Side-chain substitutions in a minibinder against a Bacillaceae Mov34/MPN/PAD-1 family protein

A phenylalanine in a proline-rich loop marks the binding site on this Mov34/MPN/PAD-1 family protein from Bacillaceae. The binder is a three-helix minibinder of 72 residues. All structures and binding outcomes here are predictions, and none has been tested by experiment.

Target sequence: MGIPRQWIFLPYGKRPPSPPHKGSLTVVNGTKKNNTERKTGRFVIKRSVYNAMIKDCIRCLPNEACGLLSGNGPIGDTLWILTNETHHPNRFHMSTEAIREAVFGMETIDEELSGIFHSHPSSPPFPSLRDIKKNPYTDIAYLIVSLHKGEINVGCFRMDDEKVIPLQLIVVEE

Starting binder: MSESEEIIEYMLSFIKEMDKEAKEKGSSAIEDFIEFFEDQLEEYKNDLEESEYNEKDYEMLSKLLEEIKKLL

A model of the two together, with the target as the first chain:
């Protein structure tokens, strides 16, 4: 006998109005204050969603945490915590059924998949070769939460035709 | 510049920035990245599904690791 996996939906079901003026100070790996010659893509995440993501990554130690982000555009307005089916500190897998249920949930609140996150309990916030090769989502943000050495560092990337492109992660206050 | 060289450049730039931030805290990130990619290379060789193996990826990662070691 098995117990069905539980979905955890954050209370933030609505997208806020237009983002406020800047004020975020979240670390953006590899692209902080880049010049105007190279326009680095951006991913905007609400502070509450960011904090919930970090908390979930810590809760799952020593295993990798994983889940999804949704919003309208390159925006993380809602967090969808999924079970890492591997139960492994260096790998993650989200079941197809869990992903479908999350995507359905996103549709019920008029949002779309905007990001994927997973944690690296013992490694840098950079995608592994396995992360790059097994990424089926080329048009969304890929967030890697490193908890290495007890420090929280988040990398944000887009993976397009096996190219890893850093994104500027902007954490906004609600 | 080839696609692989562009990827290596992006990765090295990211790694250097991470190491700069670590050094501001009295630490270092270079050896962490070396260990990380060495583990990836070994895992890729020993635990590959044949359909997922790509010699181009292996060559790129090997070259990236060589460049990272020059930063020590």
């Amino acid at each position: 006998m098995g117990i069905p996996r539980q979905w955890i939906f954050l209370p933030y079901g609505k997208r806020p109005p237009s983002p406020p003026h800047k004020g975020s100070l979240t670390v953006v790996n590899g692209t902080k204050k880049n010049n105007t010659e190279r326009k680095t893509g951006r991913f905007v995440i609400k502070r509450s969603v960011y904090n919930a993501m970090i908390k979930d990554c810590i809760r799952c130690l020593p295993n990798e945490a994983c889940g999804l982000l949704s919003g309208n555009g390159p925006i993380g307005d809602t967090l969808w915590i999924l079970t890492n089916e591997t139960h492994h500190p260096n790998r993650f897998h989200m079941s197809t059924e869990a992903i479908r249920e999350a995507v359905f949930g996103m549709e019920t609140i008029d949002e779309e998949l905007s990001g994927i996150f997973h944690s690296h309990p013992s490694s840098p916030p950079f995608p592994s070769l396995r992360d790059i090769k097994k990424n089926p989502y080329t048009d969304i943000a890929y967030l890697i939460v490193s908890l290495h050495k007890g420090e929280i560092n988040v990398g944000c990337f887009r993976m397009d035709d096996e190219k890893v492109i850093p994104l500027q992660l902007i954490v906004v206050e609600e | 510049m080839s696609e692989s060289e562009e990827i290596i450049e992006y990765m090295l730039s990211f790694i250097k920035e991470m190491d700069k931030e670590a050094k501001e805290k009295g630490s270092s990130a270079i050896e962490d990245f070396i260990e990380f990619f060495e583990d990836q290379l070994e895992e890729y060789k020993n635990d590959l599904e044949e359909s997922e193996y790509n010699e181009k990826d292996y060559e790129m990662l090997s070259k990236l690791l060589e460049e990272i070691k020059k930063l020590l």

That phenylalanine is target Phe126, and the starting binder meets it with Met11 and Phe14 of helix 1 and Phe33 and Phe37 of helix 2. Helix 3 lies against target Leu129. Each mutant is made from, and compared with, the best design so far, called the template. Substituted positions always belong to the binder.

(1) Glu43→Lys decreases predicted affinity. In the template, this helix 2 glutamate forms a salt bridge with target Arg130. The mutant cannot be placed reliably on the target, so its contacts are unknown, but a positive charge facing arginine would plausibly turn attraction into repulsion. Glu43 stays.

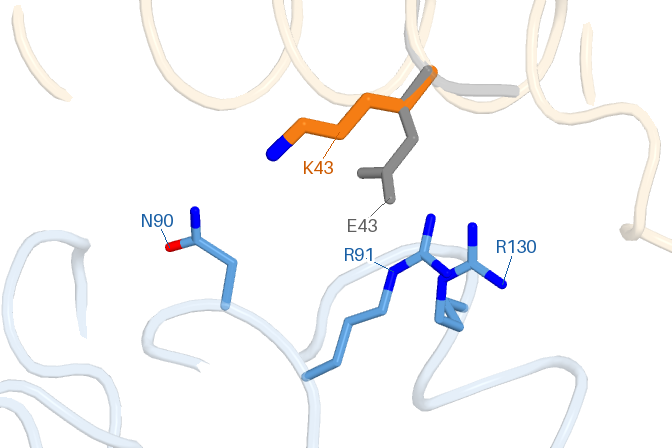
Glu43→Lys overlaid on the template's pose near target Asn90, Arg91 and Arg130, with the old side chain gray, the new one orange and target residues blue. These views use one predicted model apiece and draw its polar contacts as dashes; the text follows the consensus of the predictions, so the two can differ.

(2) The double mutant Glu21→Phe, Asp32→Glu underperforms in silico. Glu21 in helix 1 has no persistent target partner, whereas Asp32 in helix 2 rests against target His148, hydrogen-bonds to it and pairs with Lys149. The mutant has no dependable binding pose. A longer acid may overshoot these partners, or an exposed phenylalanine may be unfavorable, but the effects cannot be separated. Neither substitution is kept.

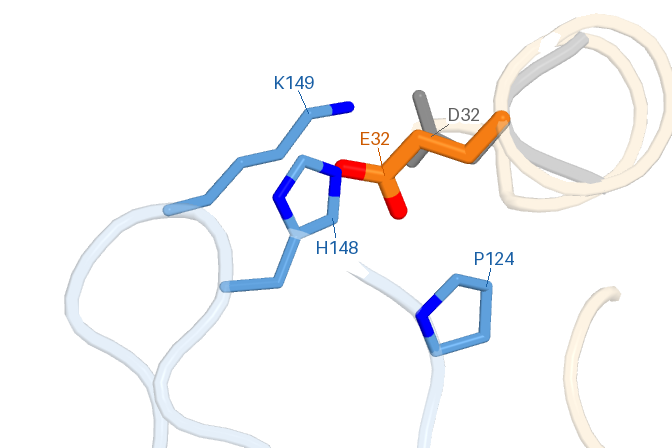
Asp32→Glu overlaid on the template's pose beside target Pro124, His148 and Lys149.

(3) Asp57→Ile is expected to reduce affinity. This helix 3 aspartate touches target Leu129 and forms a salt bridge with Lys133, while lying close to the like charge of Glu162. Isoleucine removes both the attraction and the repulsion, and the modelled pose becomes uncertain. The salt bridge probably outweighs the nearby clash of charges, and Asp57 remains.

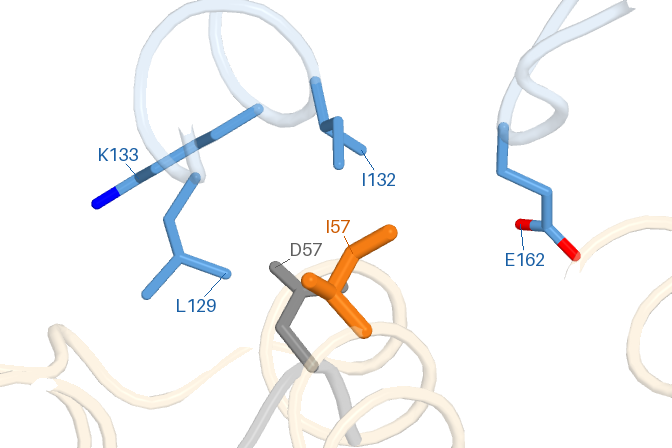
Asp57→Ile with target Leu129, Ile132, Lys133 and Glu162.

(4) Phe36→Val is inferior by the score. The ring projects from helix 2 across target His120, Ser123, Pro124 and Ser128. No trustworthy arrangement emerges for the mutant, though valine is presumably too short to cover such a broad surface. The template is unchanged.

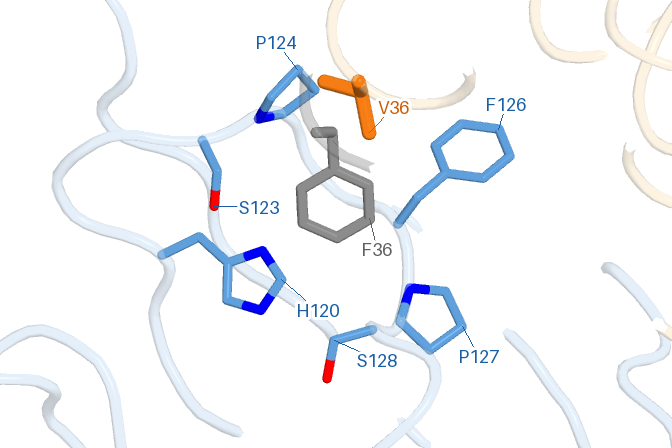
Phe36→Val with target His120 and the loop from Ser123 to Ser128.

(5) Glu17→Arg leaves predicted affinity essentially unchanged. Neither side chain at this helix 1 position engages the target consistently, which may explain why charge reversal is tolerated. Elsewhere, binder Tyr53 comes to rest on target Leu129 and Arg130, without evident benefit. Glu17 is retained.

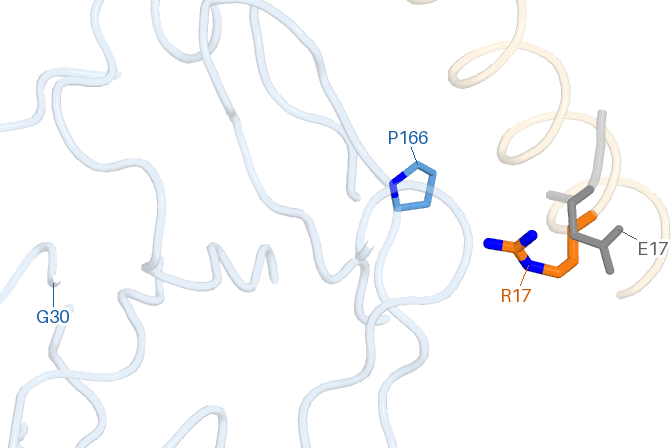
Glu17→Arg with target Gly30 and Pro166.

(6) With Phe14→Ile, predicted affinity increases sharply. The phenylalanine in helix 1 contacts target Phe126 and Phe157. Isoleucine keeps Phe126, gives up Phe157 and meets Val164 and Pro166 on a target strand. A compact, branched side chain seems to fit between loop and strand better than a flat ring does. This mutant becomes the template.

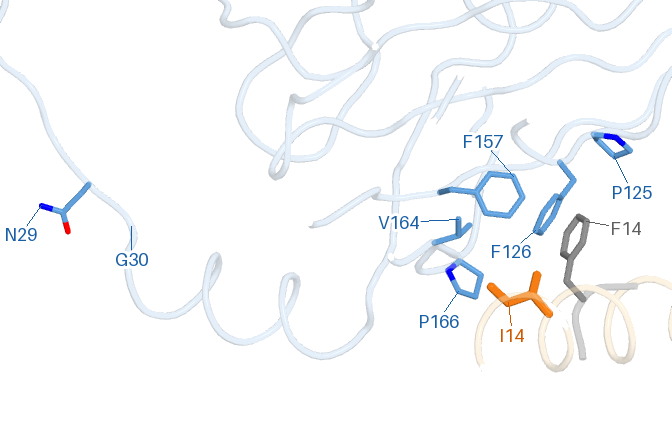
Phe14→Ile among target Phe126, Phe157, Val164 and Pro166.

(7) Tyr10→Met outperforms the new template in silico. One helical turn from Ile14, the tyrosine now lies against target Lys163. Methionine preserves that contact and adds Val164, perhaps because its flexible, nonpolar chain follows the strand more closely. Met10 is carried forward with Ile14.

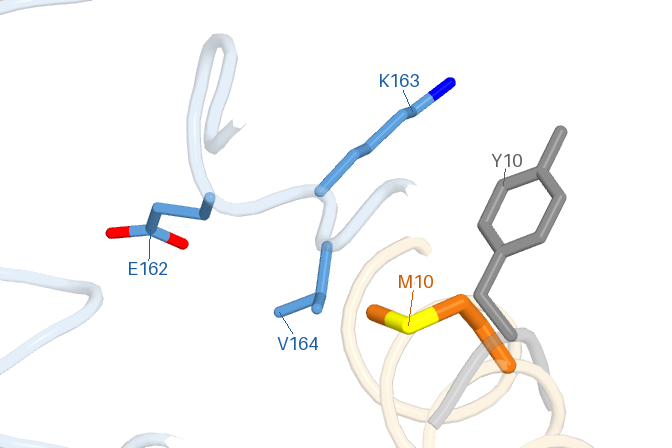
Tyr10→Met beside target Glu162, Lys163 and Val164.

(8) Phe33→Val is expected to reduce affinity greatly. From helix 2, the phenylalanine spans target Pro124 and Phe126, whereas valine reaches only the proline. Loss of the contact between the two aromatic side chains is the likely cause, so the benefit of a smaller residue at position 14 does not extend to this side of Phe126. Phe33 stays.

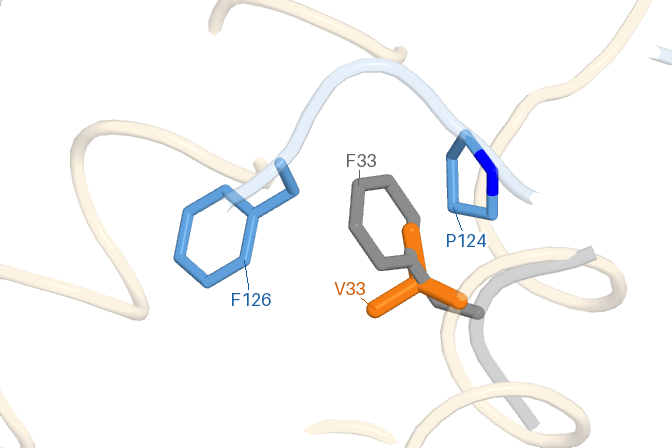
Phe33→Val with target Pro124 and Phe126.

(9) Met11→Ser is about level with the template by the score. The helix 1 methionine sits against target Phe126, which serine only grazes. Binder Met10 also loses target Val164, while binder Glu6 gains a salt bridge with target Lys163. These changes may offset one another, or Met11 may simply contribute little. The substitution is not adopted.

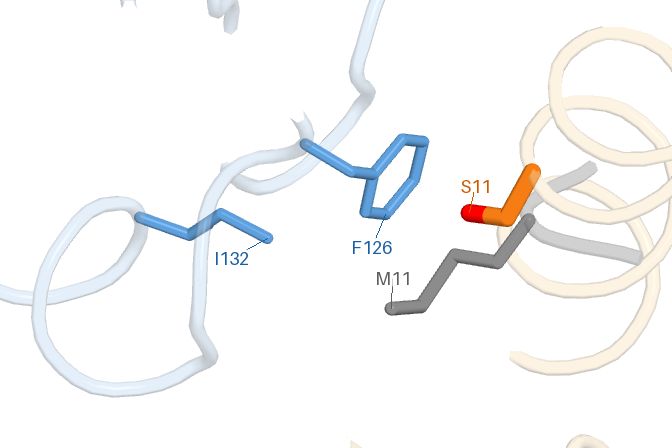
Met11→Ser near target Phe126 and Ile132.

(10) For Gln40→Met, predicted affinity decreases steeply. This helix 2 glutamine lies on target Ser128 and hydrogen-bonds to the backbone of Leu129. Methionine touches both residues but does not make the bond. Covering a polar backbone group without giving it a partner is probably costly, and the template keeps Gln40.

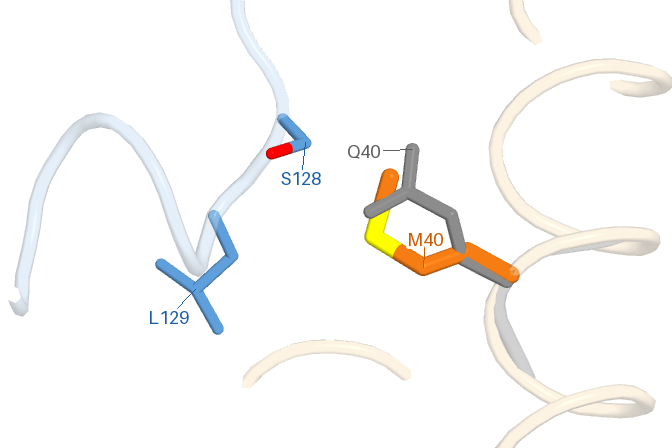
Gln40→Met beside target Ser128 and Leu129, with the template overlaid on the mutant's pose.

(11) Met18→Pro underperforms by a wide margin in silico. The methionine contacts target Pro125 from helix 1, and the mutant yields no credible complex. Proline lacks the amide hydrogen needed for helical hydrogen bonding, so it may distort the helix as well as remove the contact. Met18 is retained.

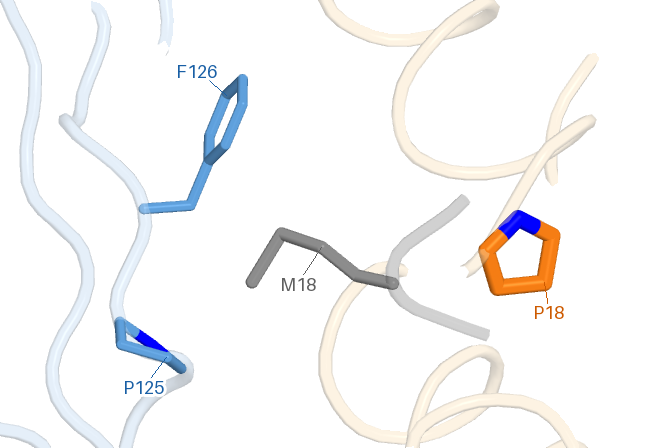
Met18→Pro overlaid on the template's pose near target Pro125 and Phe126.

(12) The reversion Ile14→Phe is far inferior by the score. The ring keeps target Phe126 and Pro166 but exchanges Val164 for Phe157. Neighboring binder Ile15 loses its contact with Phe126, and a new salt bridge from binder Glu6 to target Lys163 does not make up the difference. The preference for isoleucine thus holds with Met10 present, and Ile14 stays.

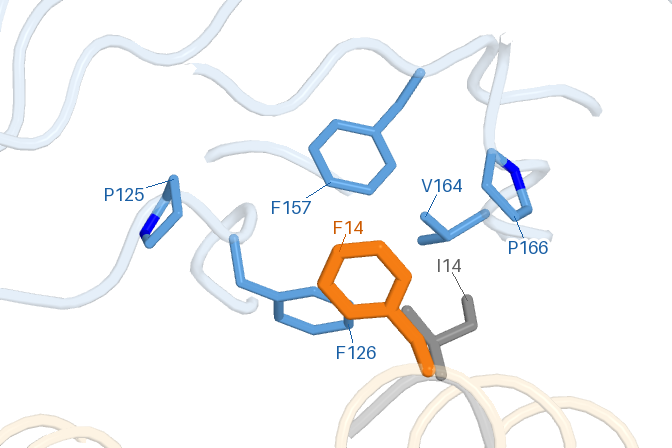
Ile14→Phe among target Phe126, Phe157, Val164 and Pro166.

(13) Together, Ile7→Leu and Tyr53→Glu are expected to enhance affinity. In helix 1, Ile7 only brushes target Glu162, whereas leucine settles against the nonpolar Ile132. Position 53 in helix 3 has no lasting target contact before or after. Binder Met60 gains a contact with target Lys133, and binder Met10 loses Val164. The new hydrophobic contact is a plausible contributor, but neither substitution is tested alone. Both enter the template.

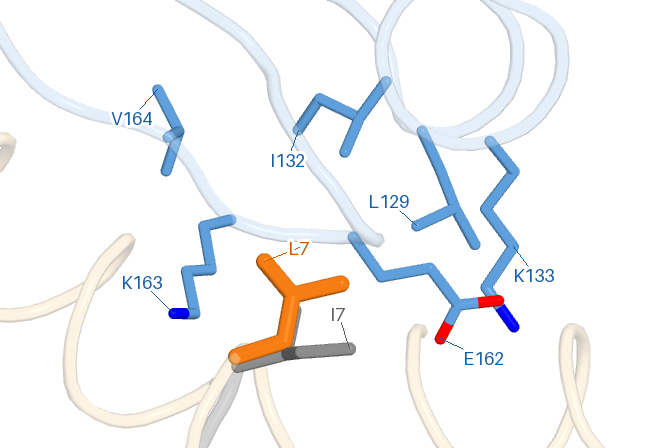
Ile7→Leu near target Ile132, Glu162 and neighboring residues, with the previous template overlaid on the mutant's pose.

(14) Gln40→Ala decreases predicted affinity. Alanine loses both the contact with target Ser128 and the hydrogen bond to the Leu129 backbone, and binder Met60 no longer touches target Lys133. Both replacements tried at position 40 lack this hydrogen bond despite their different sizes, which suggests that the amide itself matters. Gln40 remains.

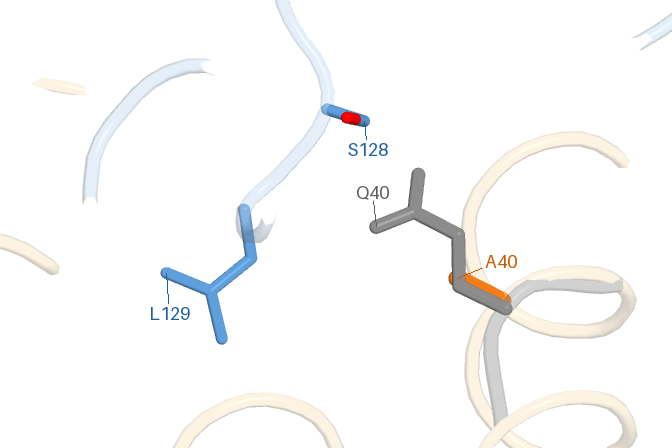
Gln40→Ala beside target Ser128 and Leu129.

(15) Ser13→Asp performs on a par with the template in silico. Neither serine nor aspartate at this helix 1 position finds a regular target partner, so the added charge appears to have little to act on. The template is unchanged.

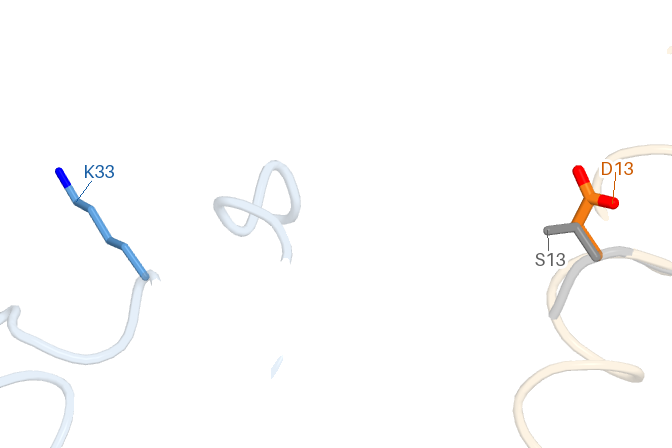
Ser13→Asp with target Lys33.

(16) Ile14→His is expected to reduce affinity. Histidine contacts the same target residues, Phe126, Val164 and Pro166, and adds a hydrogen bond to the Val164 backbone, while binder Met10 regains Val164. However, binder Leu7, Ile15 and Met60 lose target Ile132, Phe126 and Lys133, respectively. As with phenylalanine, a ring here may disturb the surrounding packing, and partly burying a polar group could add to the cost. Ile14 is kept.

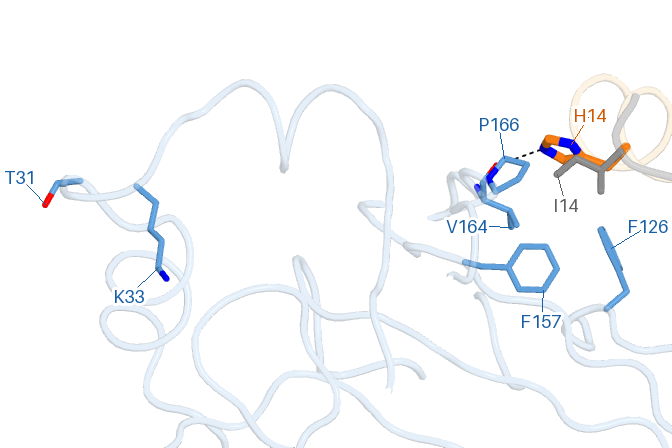
Ile14→His among target Phe126, Phe157, Val164 and Pro166.

The best design is mutant 13, which carries Ile7→Leu, Tyr10→Met, Phe14→Ile and Tyr53→Glu. It far outperforms the starting binder in silico, and its interface is modelled with confidence.

Final binder: MSESEELIEMMLSIIKEMDKEAKEKGSSAIEDFIEFFEDQLEEYKNDLEESEENEKDYEMLSKLLEEIKKLL

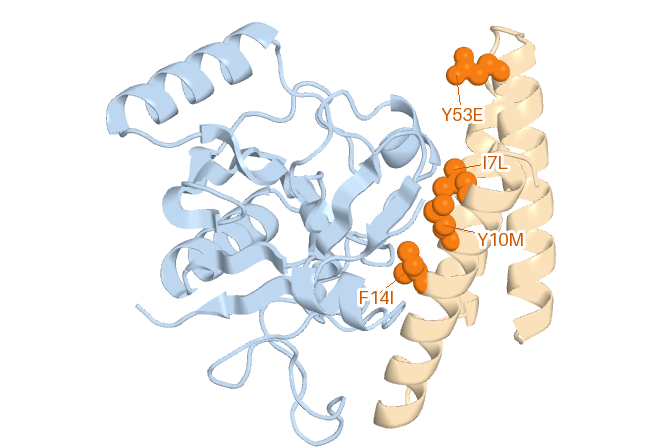
The final complex, with the target pale blue, the binder pale orange and side chains that differ from the start as orange spheres.

The predictions favor a binder that surrounds target Phe126 with nonpolar side chains of suitable shape. Large aromatics suit binder positions 33 and 36 along the proline-rich loop, while isoleucine is preferred at 14, between Phe126 and the strand bearing Val164 and Pro166. Binder Ile15, Met18, Phe37 and the more tolerant Met11 complete this cluster. Methionine is favored over tyrosine at 10, against target Lys163, and leucine at 7 reaches target Ile132, although its separate contribution is unknown.

Around this cluster, the predictions favor glutamine at 40 for the target's Leu129 backbone and acidic residues facing its basic side chains. Binder Glu43 pairs with Arg130 initially and Arg91 in the final model, and binder Asp57 pairs with Lys133. Binder Asp32 engages His148 and Lys149, though it is altered only in a double mutant. Positions 13 and 17 tolerate the charge changes tried. By these predictions, the things to avoid are a ring at 14, a small side chain at 33 or 36, a nonpolar one at 40 or 57, a positive charge at 43 and proline at 18 within helix 1.